# Fitting a nanobody to the CO040 protein

This site on the tetrapod CO040 protein poses a problem of mixed chemistry. Nonpolar side chains on its strands lie near charged residues and a loop rich in proline and alanine. A binder has to cover the greasy surface without stripping water from polar groups that it cannot pair.

Target sequence: MLGRVCRPAVSVTAVARAAAVRAHTMPRKEGKEGKGRKTEPPAAAHPAGPVVLDKSGSVLIAVHAKPGSKLNAVTDVTTEAVGVAIAAPPTEGEANAELCLYLSKVLEVRKSEVNLHKGGKSREKVVKISAAITPEVVLEKLKSEASKS

Starting binder, a 126-residue nanobody (VHH): QVQLVESGGGLVQAGGSLRLSCAVSGRTSSVKQVGWFRQAPGKEREFVATITLVFDLELYADSVKGRFTISRDTAKNMVFLQMNSLKIEDTALYYCAVSKLYYSGTYSRPDVYDYWGQGTQVTVSS

Structure prediction before any mutation:
Amino acid sequence: MLGRVCRPAVSVTAVARAAAVRAHTMPRKEGKEGKGRKTEPPAAAHPAGPVVLDKSGSVLIAVHAKPGSKLNAVTDVTTEAVGVAIAAPPTEGEANAELCLYLSKVLEVRKSEVNLHKGGKSREKVVKISAAITPEVVLEKLKSEASKS
Amino acid sequence: QVQLVESGGGLVQAGGSLRLSCAVSGRTSSVKQVGWFRQAPGKEREFVATITLVFDLELYADSVKGRFTISRDTAKNMVFLQMNSLKIEDTALYYCAVSKLYYSGTYSRPDVYDYWGQGTQVTVSS
Repeated sequence: MLGRVCRPAVSVTAVARAAAVRAHTMPRKEGKEGKGRKTEPPAAAHPAGPVVLDKSGSVLIAVHAKPGSKLNAVTDVTTEAVGVAIAAPPTEGEANAELCLYLSKVLEVRKSEVNLHKGGKSREKVVKISAAITPEVVLEKLKSEASKS
Repeated sequence: QVQLVESGGGLVQAGGSLRLSCAVSGRTSSVKQVGWFRQAPGKEREFVATITLVFDLELYADSVKGRFTISRDTAKNMVFLQMNSLKIEDTALYYCAVSKLYYSGTYSRPDVYDYWGQGTQVTVSS
């Protein structure tokens, strides 16, 4: 569909749209209809957004921190970062601790499972979640929290 | 908007090493992910390695895992591919490519990368 994506392989128009002869041994390989084959263009690329899985099975969240707020809030979830207003002074130690505590409540995980991975002195932070939770569930909870404001 | 220049290719004997460099310029703040791909004559472009710049997550094709290492120098806007224990089948034109978005499940697809370099040739001889 998108021809501008670089000439490369993708002649995307072309998507091939190769409805291959299906490997009949995989019952749900084809989606909701159970047709067992892919009849559409190649699945659209799915950006991971701001929440990804690391090699150890922990979840990483890219956070844009906004300290000095009156209330904690997830302000937005973009493809680049999760915006978080933090009810703490903009001193790095207080804001970092409050961010991790707040996210532990939003994600319903233990406080000890939420740690600052990168960006202690920066508003661009990475938070690591070591709980048994998936990036998809984390993203869902963050988007739900963002909709409350 | 973003320009990419690969360097470091050349001729090397099997078992040897090369280090490829990708200099990224232009609107570098928009770059979220950098990948290396390669293409041998008559074959499709093949994923080699990628690094996410915010998370520093490194992901590799199985065929190069343990032999190749992707890394970066943020201050210089450079991304590197250290290639060790090179094999004849590693011979290819190597490209760096950047994406303005993060991709964790489709990072090996060329179509998720927005800008591409011209490539640097790596030739491995016996």

All structures and binding outcomes here are predictions from computed models, not measurements. Numbering runs sequentially along each chain rather than by an antibody scheme. Residues belong to the binder unless marked as the target's.

At the start, Phe55 in CDR2 rests on target Val52, Leu60, Ile61, Ala62 and Val126, while Asp56 forms a salt bridge with target Lys118. CDR3 lies along target Ala45 to Ala48. Each trial edits the running best, initially this design.

## Trial 1: p.Val54Leu/p.Leu57Lys

Problem: Would p.Val54Leu/p.Leu57Lys change predicted binding relative to the running best?

Solution: Yes, it weakens, and the pair is dropped. Before these CDR2 edits, the Val54 backbone hydrogen-bonds to target Lys118 and Leu57 lies against target Asp54. Lysine might seem a natural partner for that aspartate, but the variant cannot be placed reliably, so the cause stays open.

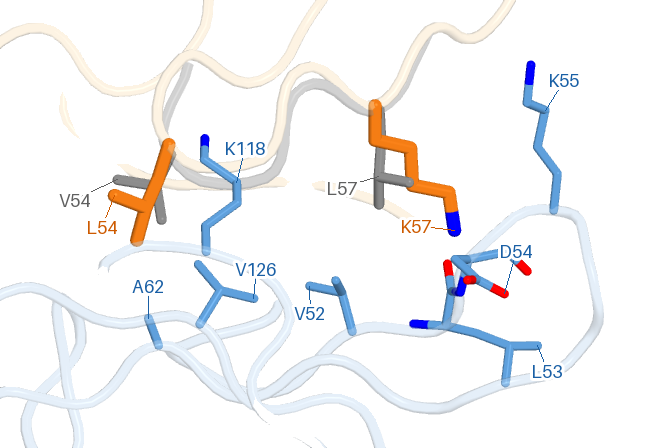
p.Val54Leu/p.Leu57Lys overlaid on the earlier pose near target Asp54 and Lys118, with old side chains gray, new ones orange and target residues blue. Here and below, any dashes link polar atoms that lie close in one sampled model; the text follows the consensus of the predictions, so the two can differ.

## Trial 2: p.Leu57Tyr/p.Arg109Tyr

Problem: What happens to predicted affinity when p.Leu57Tyr/p.Arg109Tyr is introduced?

Solution: It falls, so the starting design stays. Rings replace Leu57, beside target Asp54, and CDR3's Arg109, which hydrogen-bonds to the target Ala43 backbone and touches target Ala45. No trustworthy pose emerges to show which edit is responsible.

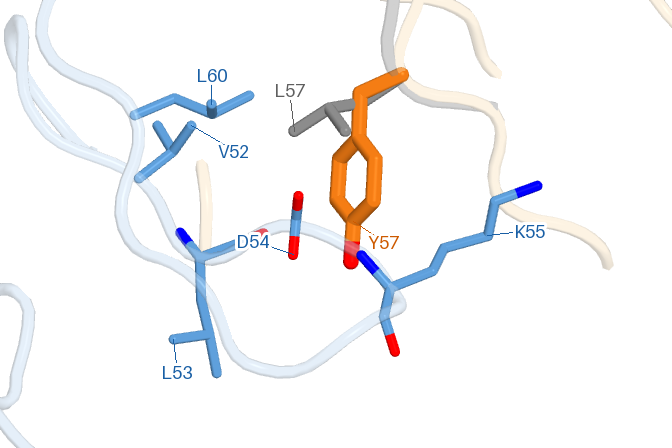
p.Leu57Tyr overlaid on the earlier pose near target Leu53, Asp54 and Lys55.

## Trial 3: p.Thr52Leu

Problem: Is p.Thr52Leu predicted to be affinity-enhancing, affinity-reducing or neutral?

Solution: Strongly affinity-enhancing in the model, and it becomes the running best. Thr52 in CDR2 has no consistent contact, and leucine only grazes target Val52, but the binder shifts. Tyr102 moves its backbone hydrogen bond from target Ala48 to target Gly49, Leu101 and Tyr103 settle against target Ala48, and the Val54 hydrogen bond disappears. A nonpolar side chain plausibly suits the neighboring valine, though the gain may owe more to this reseating.

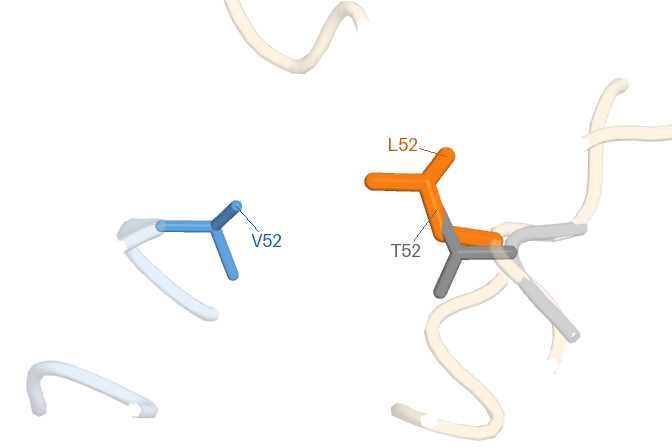
p.Thr52Leu beside target Val52, with the old binder overlaid on the new pose.

## Trial 4: p.Glu58Gly

Problem: True or false: relative to the running best, p.Glu58Gly is expected to favor binding.

Solution: False; it is predicted to disfavor binding and is set aside. Either residue at this CDR2 position merely brushes target Lys55, and Leu52 actually closes on target Val52 as the pose shifts. The contacts do not explain the loss; glycine may loosen the loop or forfeit a weak attraction to the lysine.

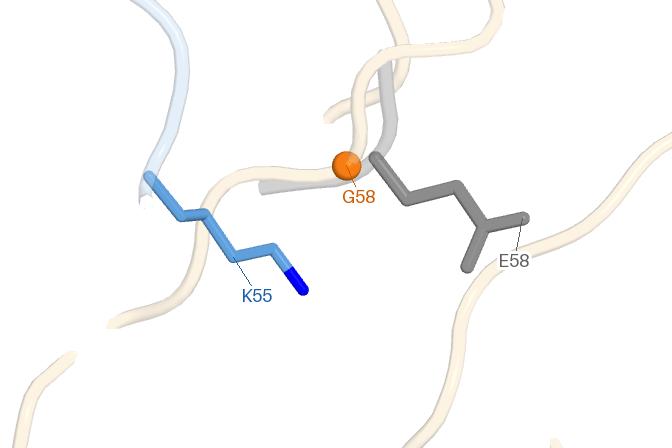
p.Glu58Gly near target Lys55.

## Trial 5: p.Phe55Trp

Problem: Would p.Phe55Trp alter modelled binding to the target?

Solution: Yes, it becomes much weaker, and Phe55 stays. Phenylalanine sits on the nonpolar patch around target Val52, Leu60 and Val126, whereas the tryptophan variant finds no dependable pose. The larger ring, with its polar NH, probably fits this patch poorly.

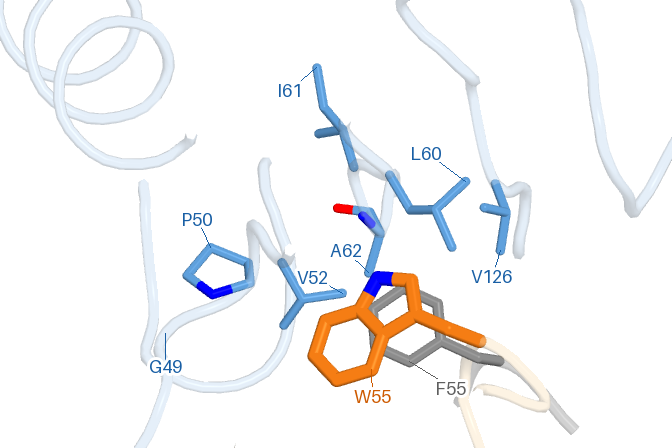
p.Phe55Trp among target Val52, Leu60, Ile61, Ala62 and Val126.

## Trial 6: p.Ser104Asp/p.Val112Leu

Problem: How does computed affinity respond to p.Ser104Asp/p.Val112Leu?

Solution: It holds about steady, and neither CDR3 edit is kept. Asp104 retains serine's contact with target Val52, adds target Ala48 and hydrogen-bonds to the target Leu53 backbone. Residue 112 moves from target His46 to target Ala45, and Tyr102 returns to its earlier backbone partner. The new contacts seem to replace old ones without net benefit.

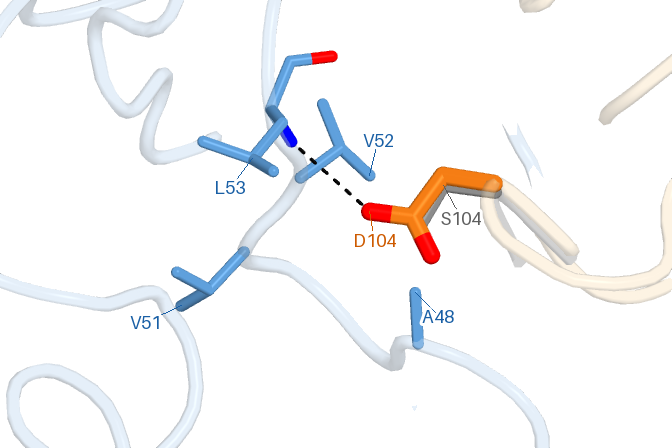
p.Ser104Asp near target Ala48, Val52 and Leu53, with the old binder overlaid on the new pose.

## Trial 7: p.Gly105Arg/p.Asp111Glu

Problem: Classify the predicted effect of p.Gly105Arg/p.Asp111Glu as affinity-enhancing, affinity-reducing or neutral.

Solution: Affinity-enhancing in the prediction, and this CDR3 pair joins the running best. Where glycine has no stable contact, Arg105 forms a salt bridge with target Glu136. Asp111 scarcely reaches target His46, but the longer glutamate lies against it and forms a hydrogen bond, while Arg109 loses its own bond to that histidine. Extra reach could help at both positions; their shares are not separated.

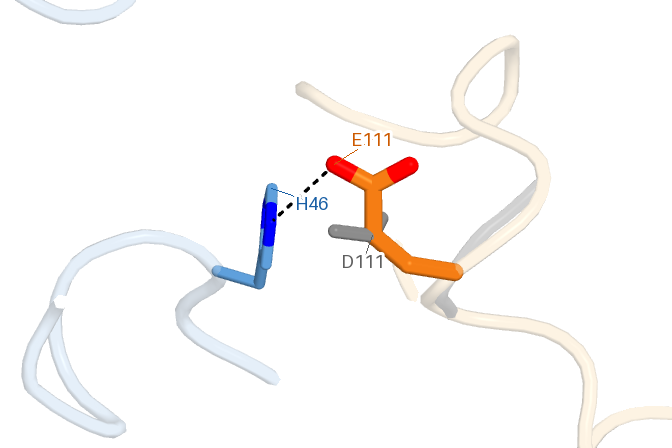
p.Asp111Glu beside target His46, with the old binder overlaid on the new pose.

## Trial 8: p.Tyr103Lys

Problem: True or false: p.Tyr103Lys would improve computed binding.

Solution: False; computed binding is far worse, and the edit is rejected. Tyr103 in CDR3 covers target His46, Pro47 and Ala48. Lysine holds no lasting contact, and the binder docks differently. A broad ring likely suits the proline and its neighbors better than a flexible, charged chain.

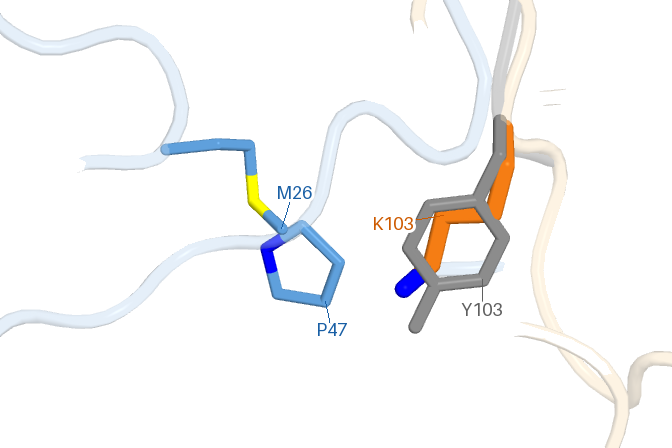
p.Tyr103Lys with target Met26 and Pro47, the old binder overlaid on the new pose.

## Trial 9: p.Phe55Tyr

Problem: Would p.Phe55Tyr bind any differently from the running best in the model?

Solution: Yes, it is predicted to bind far more weakly, so phenylalanine remains. Tyrosine keeps most of the nonpolar patch and hydrogen-bonds to the target Pro50 backbone, but loses target Ile61 in a different pose. Taken with tryptophan, this suggests little tolerance for added bulk or polarity, even when a hydrogen bond forms.

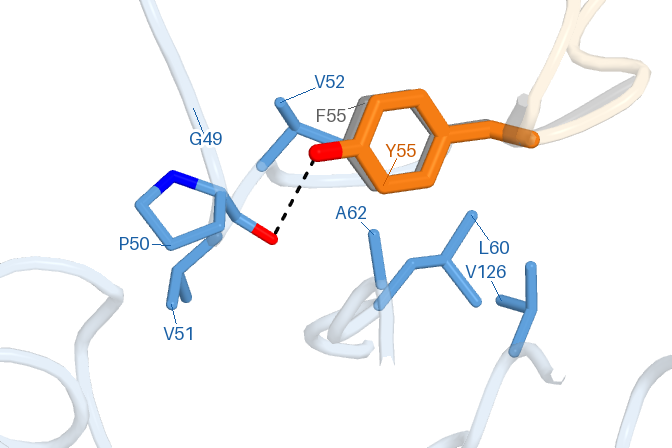
p.Phe55Tyr near target Pro50, Val52, Leu60 and Val126, with the old binder overlaid on the new pose.

## Trial 10: p.Lys32Arg

Problem: What does p.Lys32Arg do to predicted affinity?

Solution: It stays essentially level, and Lys32 is retained. Both side chains at this CDR1 position lean on target Glu80, so the two positive residues appear interchangeable. A pose shift restores the Val54 backbone hydrogen bond to target Lys118, with no evident advantage.

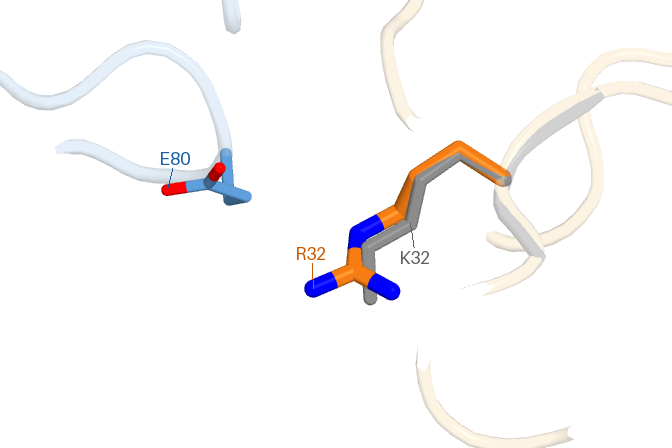
p.Lys32Arg beside target Glu80, with the old binder overlaid on the new pose.

## Trial 11: p.Thr106Asp

Problem: Does the model class p.Thr106Asp as affinity-enhancing, affinity-reducing or neutral?

Solution: Affinity-reducing by prediction, so it is not adopted. Thr106 in CDR3 rests against target His46. Aspartate keeps that contact and adds a hydrogen bond to the histidine's backbone, but in a different pose. The cost of partly burying a charge may outweigh the new bond.

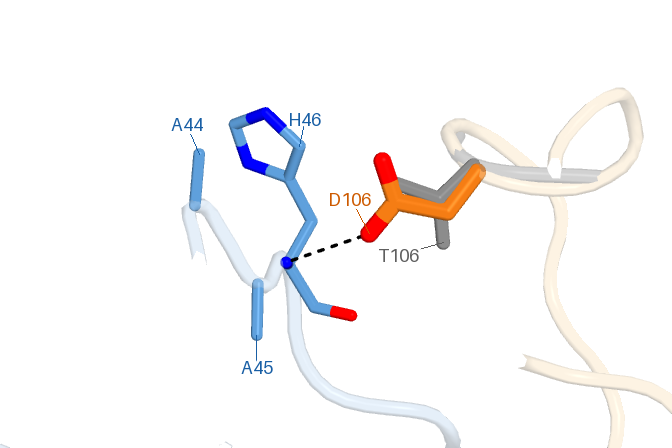
p.Thr106Asp near target Ala44, Ala45 and His46, with the old binder overlaid on the new pose.

## Trial 12: p.Lys100Glu/p.Leu101Gln

Problem: True or false: p.Lys100Glu/p.Leu101Gln is predicted to favor binding.

Solution: False; predicted binding is about the same, and the running best stands. In CDR3, Lys100 has no regular partner, and glutamate only skims target Glu80. Gln101 preserves leucine's contact with target Ala48 but not with target Thr79. These positions seem tolerant, although opposing effects could cancel.

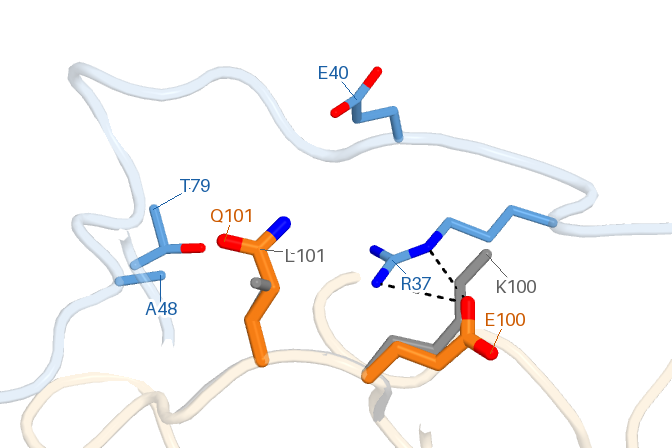
p.Lys100Glu/p.Leu101Gln with target Arg37, Glu40, Ala48 and Thr79, the old binder overlaid on the new pose.

## Trial 13: p.Val54Thr/p.Glu111Ile

Problem: Would p.Val54Thr/p.Glu111Ile make a difference to computed binding?

Solution: Yes, it weakens greatly, and both edits are discarded. Val54 sits at the fringe of target Ala62, Lys118 and Val126, while Glu111 hydrogen-bonds to target His46. Isoleucine's side chain cannot make that bond, a plausible cost, but the pose is too uncertain to check and threonine may contribute.

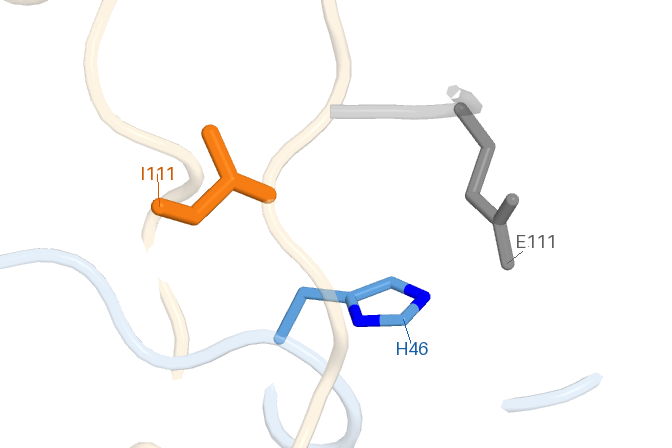
p.Glu111Ile overlaid on the earlier pose beside target His46.

## Trial 14: p.Arg105Asp/p.Val112Ile

Problem: Where does predicted affinity go with p.Arg105Asp/p.Val112Ile?

Solution: It drops, leaving the running best unchanged. The Arg105 salt bridge to target Glu136 vanishes, and aspartate finds no steady partner. Ile112 touches target His46 just as valine does. The charge reversal is the likelier cause, though it is not tested alone.

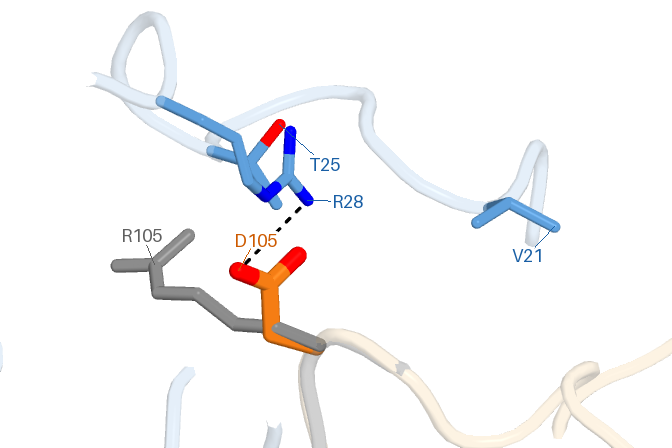
p.Arg105Asp with target Val21, Thr25 and Arg28, the old binder overlaid on the new pose.

## Trial 15: p.Ser104Gly/p.Pro110Asp

Problem: Is p.Ser104Gly/p.Pro110Asp expected to enhance affinity, reduce it or be neutral?

Solution: It is predicted to enhance affinity, and both edits enter the running best. Gly104 has less contact with target Val52 than serine does, and neither proline nor aspartate at 110 engages the target consistently. Direct contacts therefore do not explain the gain. The pose shifts, so a freer CDR3 backbone may be settling more comfortably.

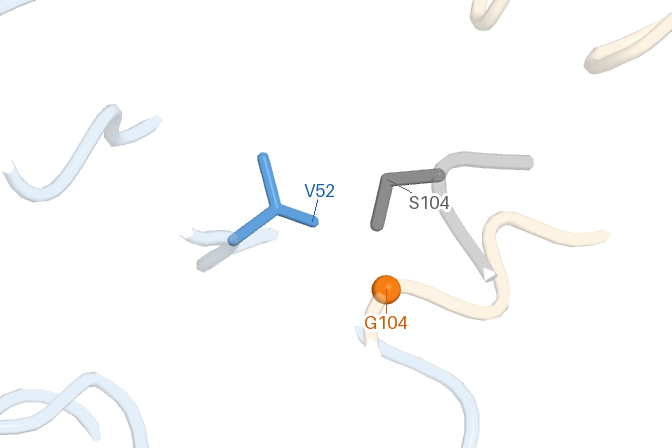
p.Ser104Gly near target Val52.

## Trial 16: p.Asp114Phe

Problem: True or false: p.Asp114Phe would strengthen modelled binding.

Solution: False; modelled binding suffers badly, and Asp114 stays. Neither residue makes persistent contact with the target, yet the binder takes a different pose. The effect is presumably indirect, perhaps because aspartate helps shape the base of CDR3.

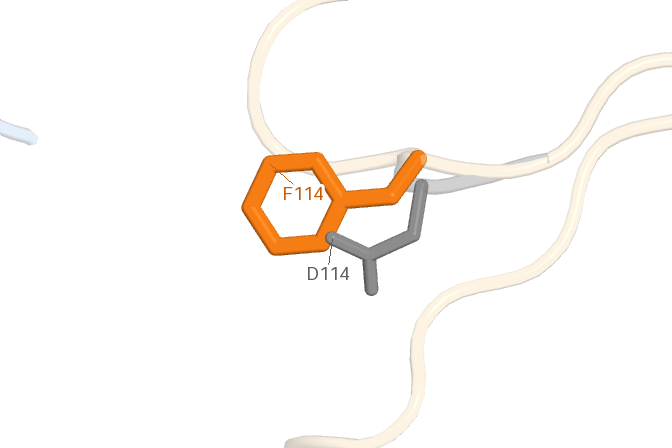
p.Asp114Phe, with the old binder overlaid on the new pose and no target residue close enough to draw.

## Trial 17: p.Val54Ile/p.Asp56Gly

Problem: Would p.Val54Ile/p.Asp56Gly shift predicted binding from that of the running best?

Solution: Yes, it becomes far weaker, and the pair is not kept. Ile54, like valine, makes only glancing contacts, while Gly56 gives up aspartate's salt bridge and packing with target Lys118. CDR3 also slips, returning Tyr102's backbone bond from target Gly49 to target Ala48. The lost charge pair is a reasonable suspect, but is not isolated.

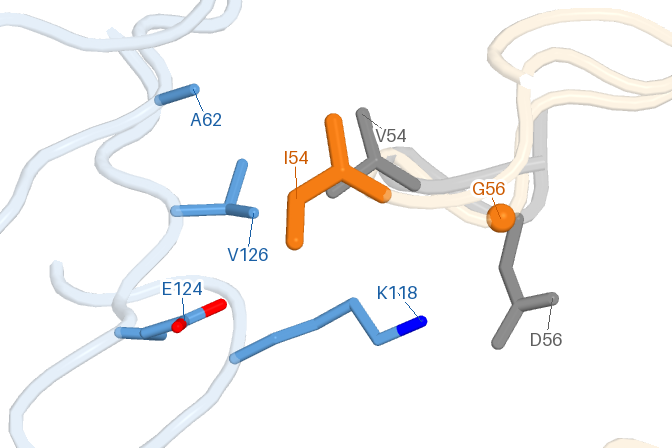
p.Val54Ile/p.Asp56Gly near target Ala62, Lys118, Glu124 and Val126.

## Trial 18: p.Leu57Phe/p.Asp110Glu

Problem: What becomes of computed affinity with p.Leu57Phe/p.Asp110Glu?

Solution: It falls sharply, so neither edit is taken. Phe57 adds target Leu53 to leucine's contacts with target Asp54 and Lys55, and Glu58 gains a backbone hydrogen bond to that lysine. Residue 110 still has no steady partner. Meanwhile Tyr102 slips back to target Ala48, and Leu101 and Tyr103 lose their hold on that alanine. The CDR2 gains may come at the expense of CDR3's fit.

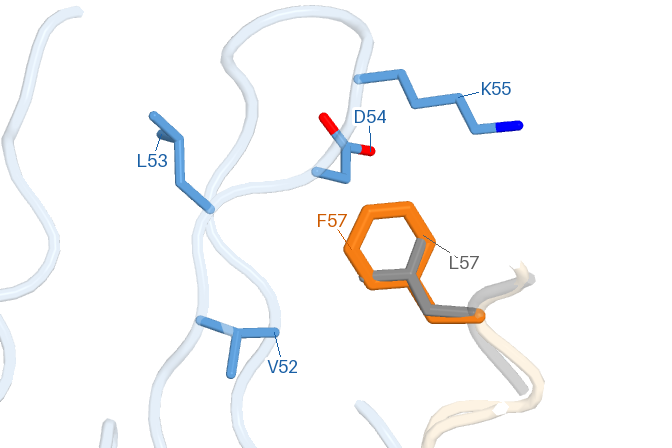
p.Leu57Phe near target Leu53, Asp54 and Lys55, with the old binder overlaid on the new pose.

## The resulting design

The overall best, from trial 15, carries p.Thr52Leu/p.Ser104Gly/p.Gly105Arg/p.Pro110Asp/p.Asp111Glu. It is predicted to bind far better than the starting design, and its interface is modelled with confidence.

Final sequence: QVQLVESGGGLVQAGGSLRLSCAVSGRTSSVKQVGWFRQAPGKEREFVATILLVFDLELYADSVKGRFTISRDTAKNMVFLQMNSLKIEDTALYYCAVSKLYYGRTYSRDEVYDYWGQGTQVTVSS

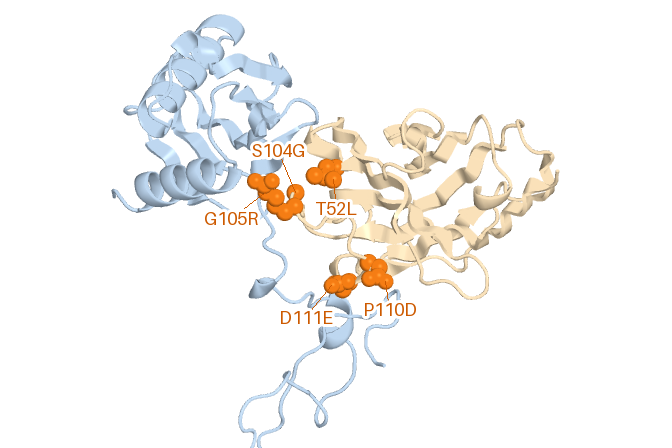
The whole final complex, with the target pale blue, the binder pale orange and side chains that differ from the start as orange spheres.

## What this target wants from a binder

On the target's nonpolar strands, the predictions favor phenylalanine at binder position 55, supported by leucine at 52. Along the target's loop, they favor the Tyr103 ring over target His46 to Ala48, with Tyr102's backbone bonded to target Gly49. Thr106 and Glu111 supply hydrogen bonds to target His46, which Arg109 and Val112 also flank.

The favored design pairs opposite charges, Asp56 with target Lys118 and Arg105 with target Glu136, although the evidence for both comes from combined edits. Gly104 and Asp110 are likewise favored as a pair, and lysine or arginine serves at 32.

The predictions argue against larger or more polar rings at 55, lysine at 103, aspartate at 106, glycine at 58 and phenylalanine at 114. Every variant altering Val54 or Leu57 also fares worse, though always alongside another edit. Added hydrogen bonds and contacts do not reliably improve predicted binding here, so judge each edit by how the whole binder sits afterward.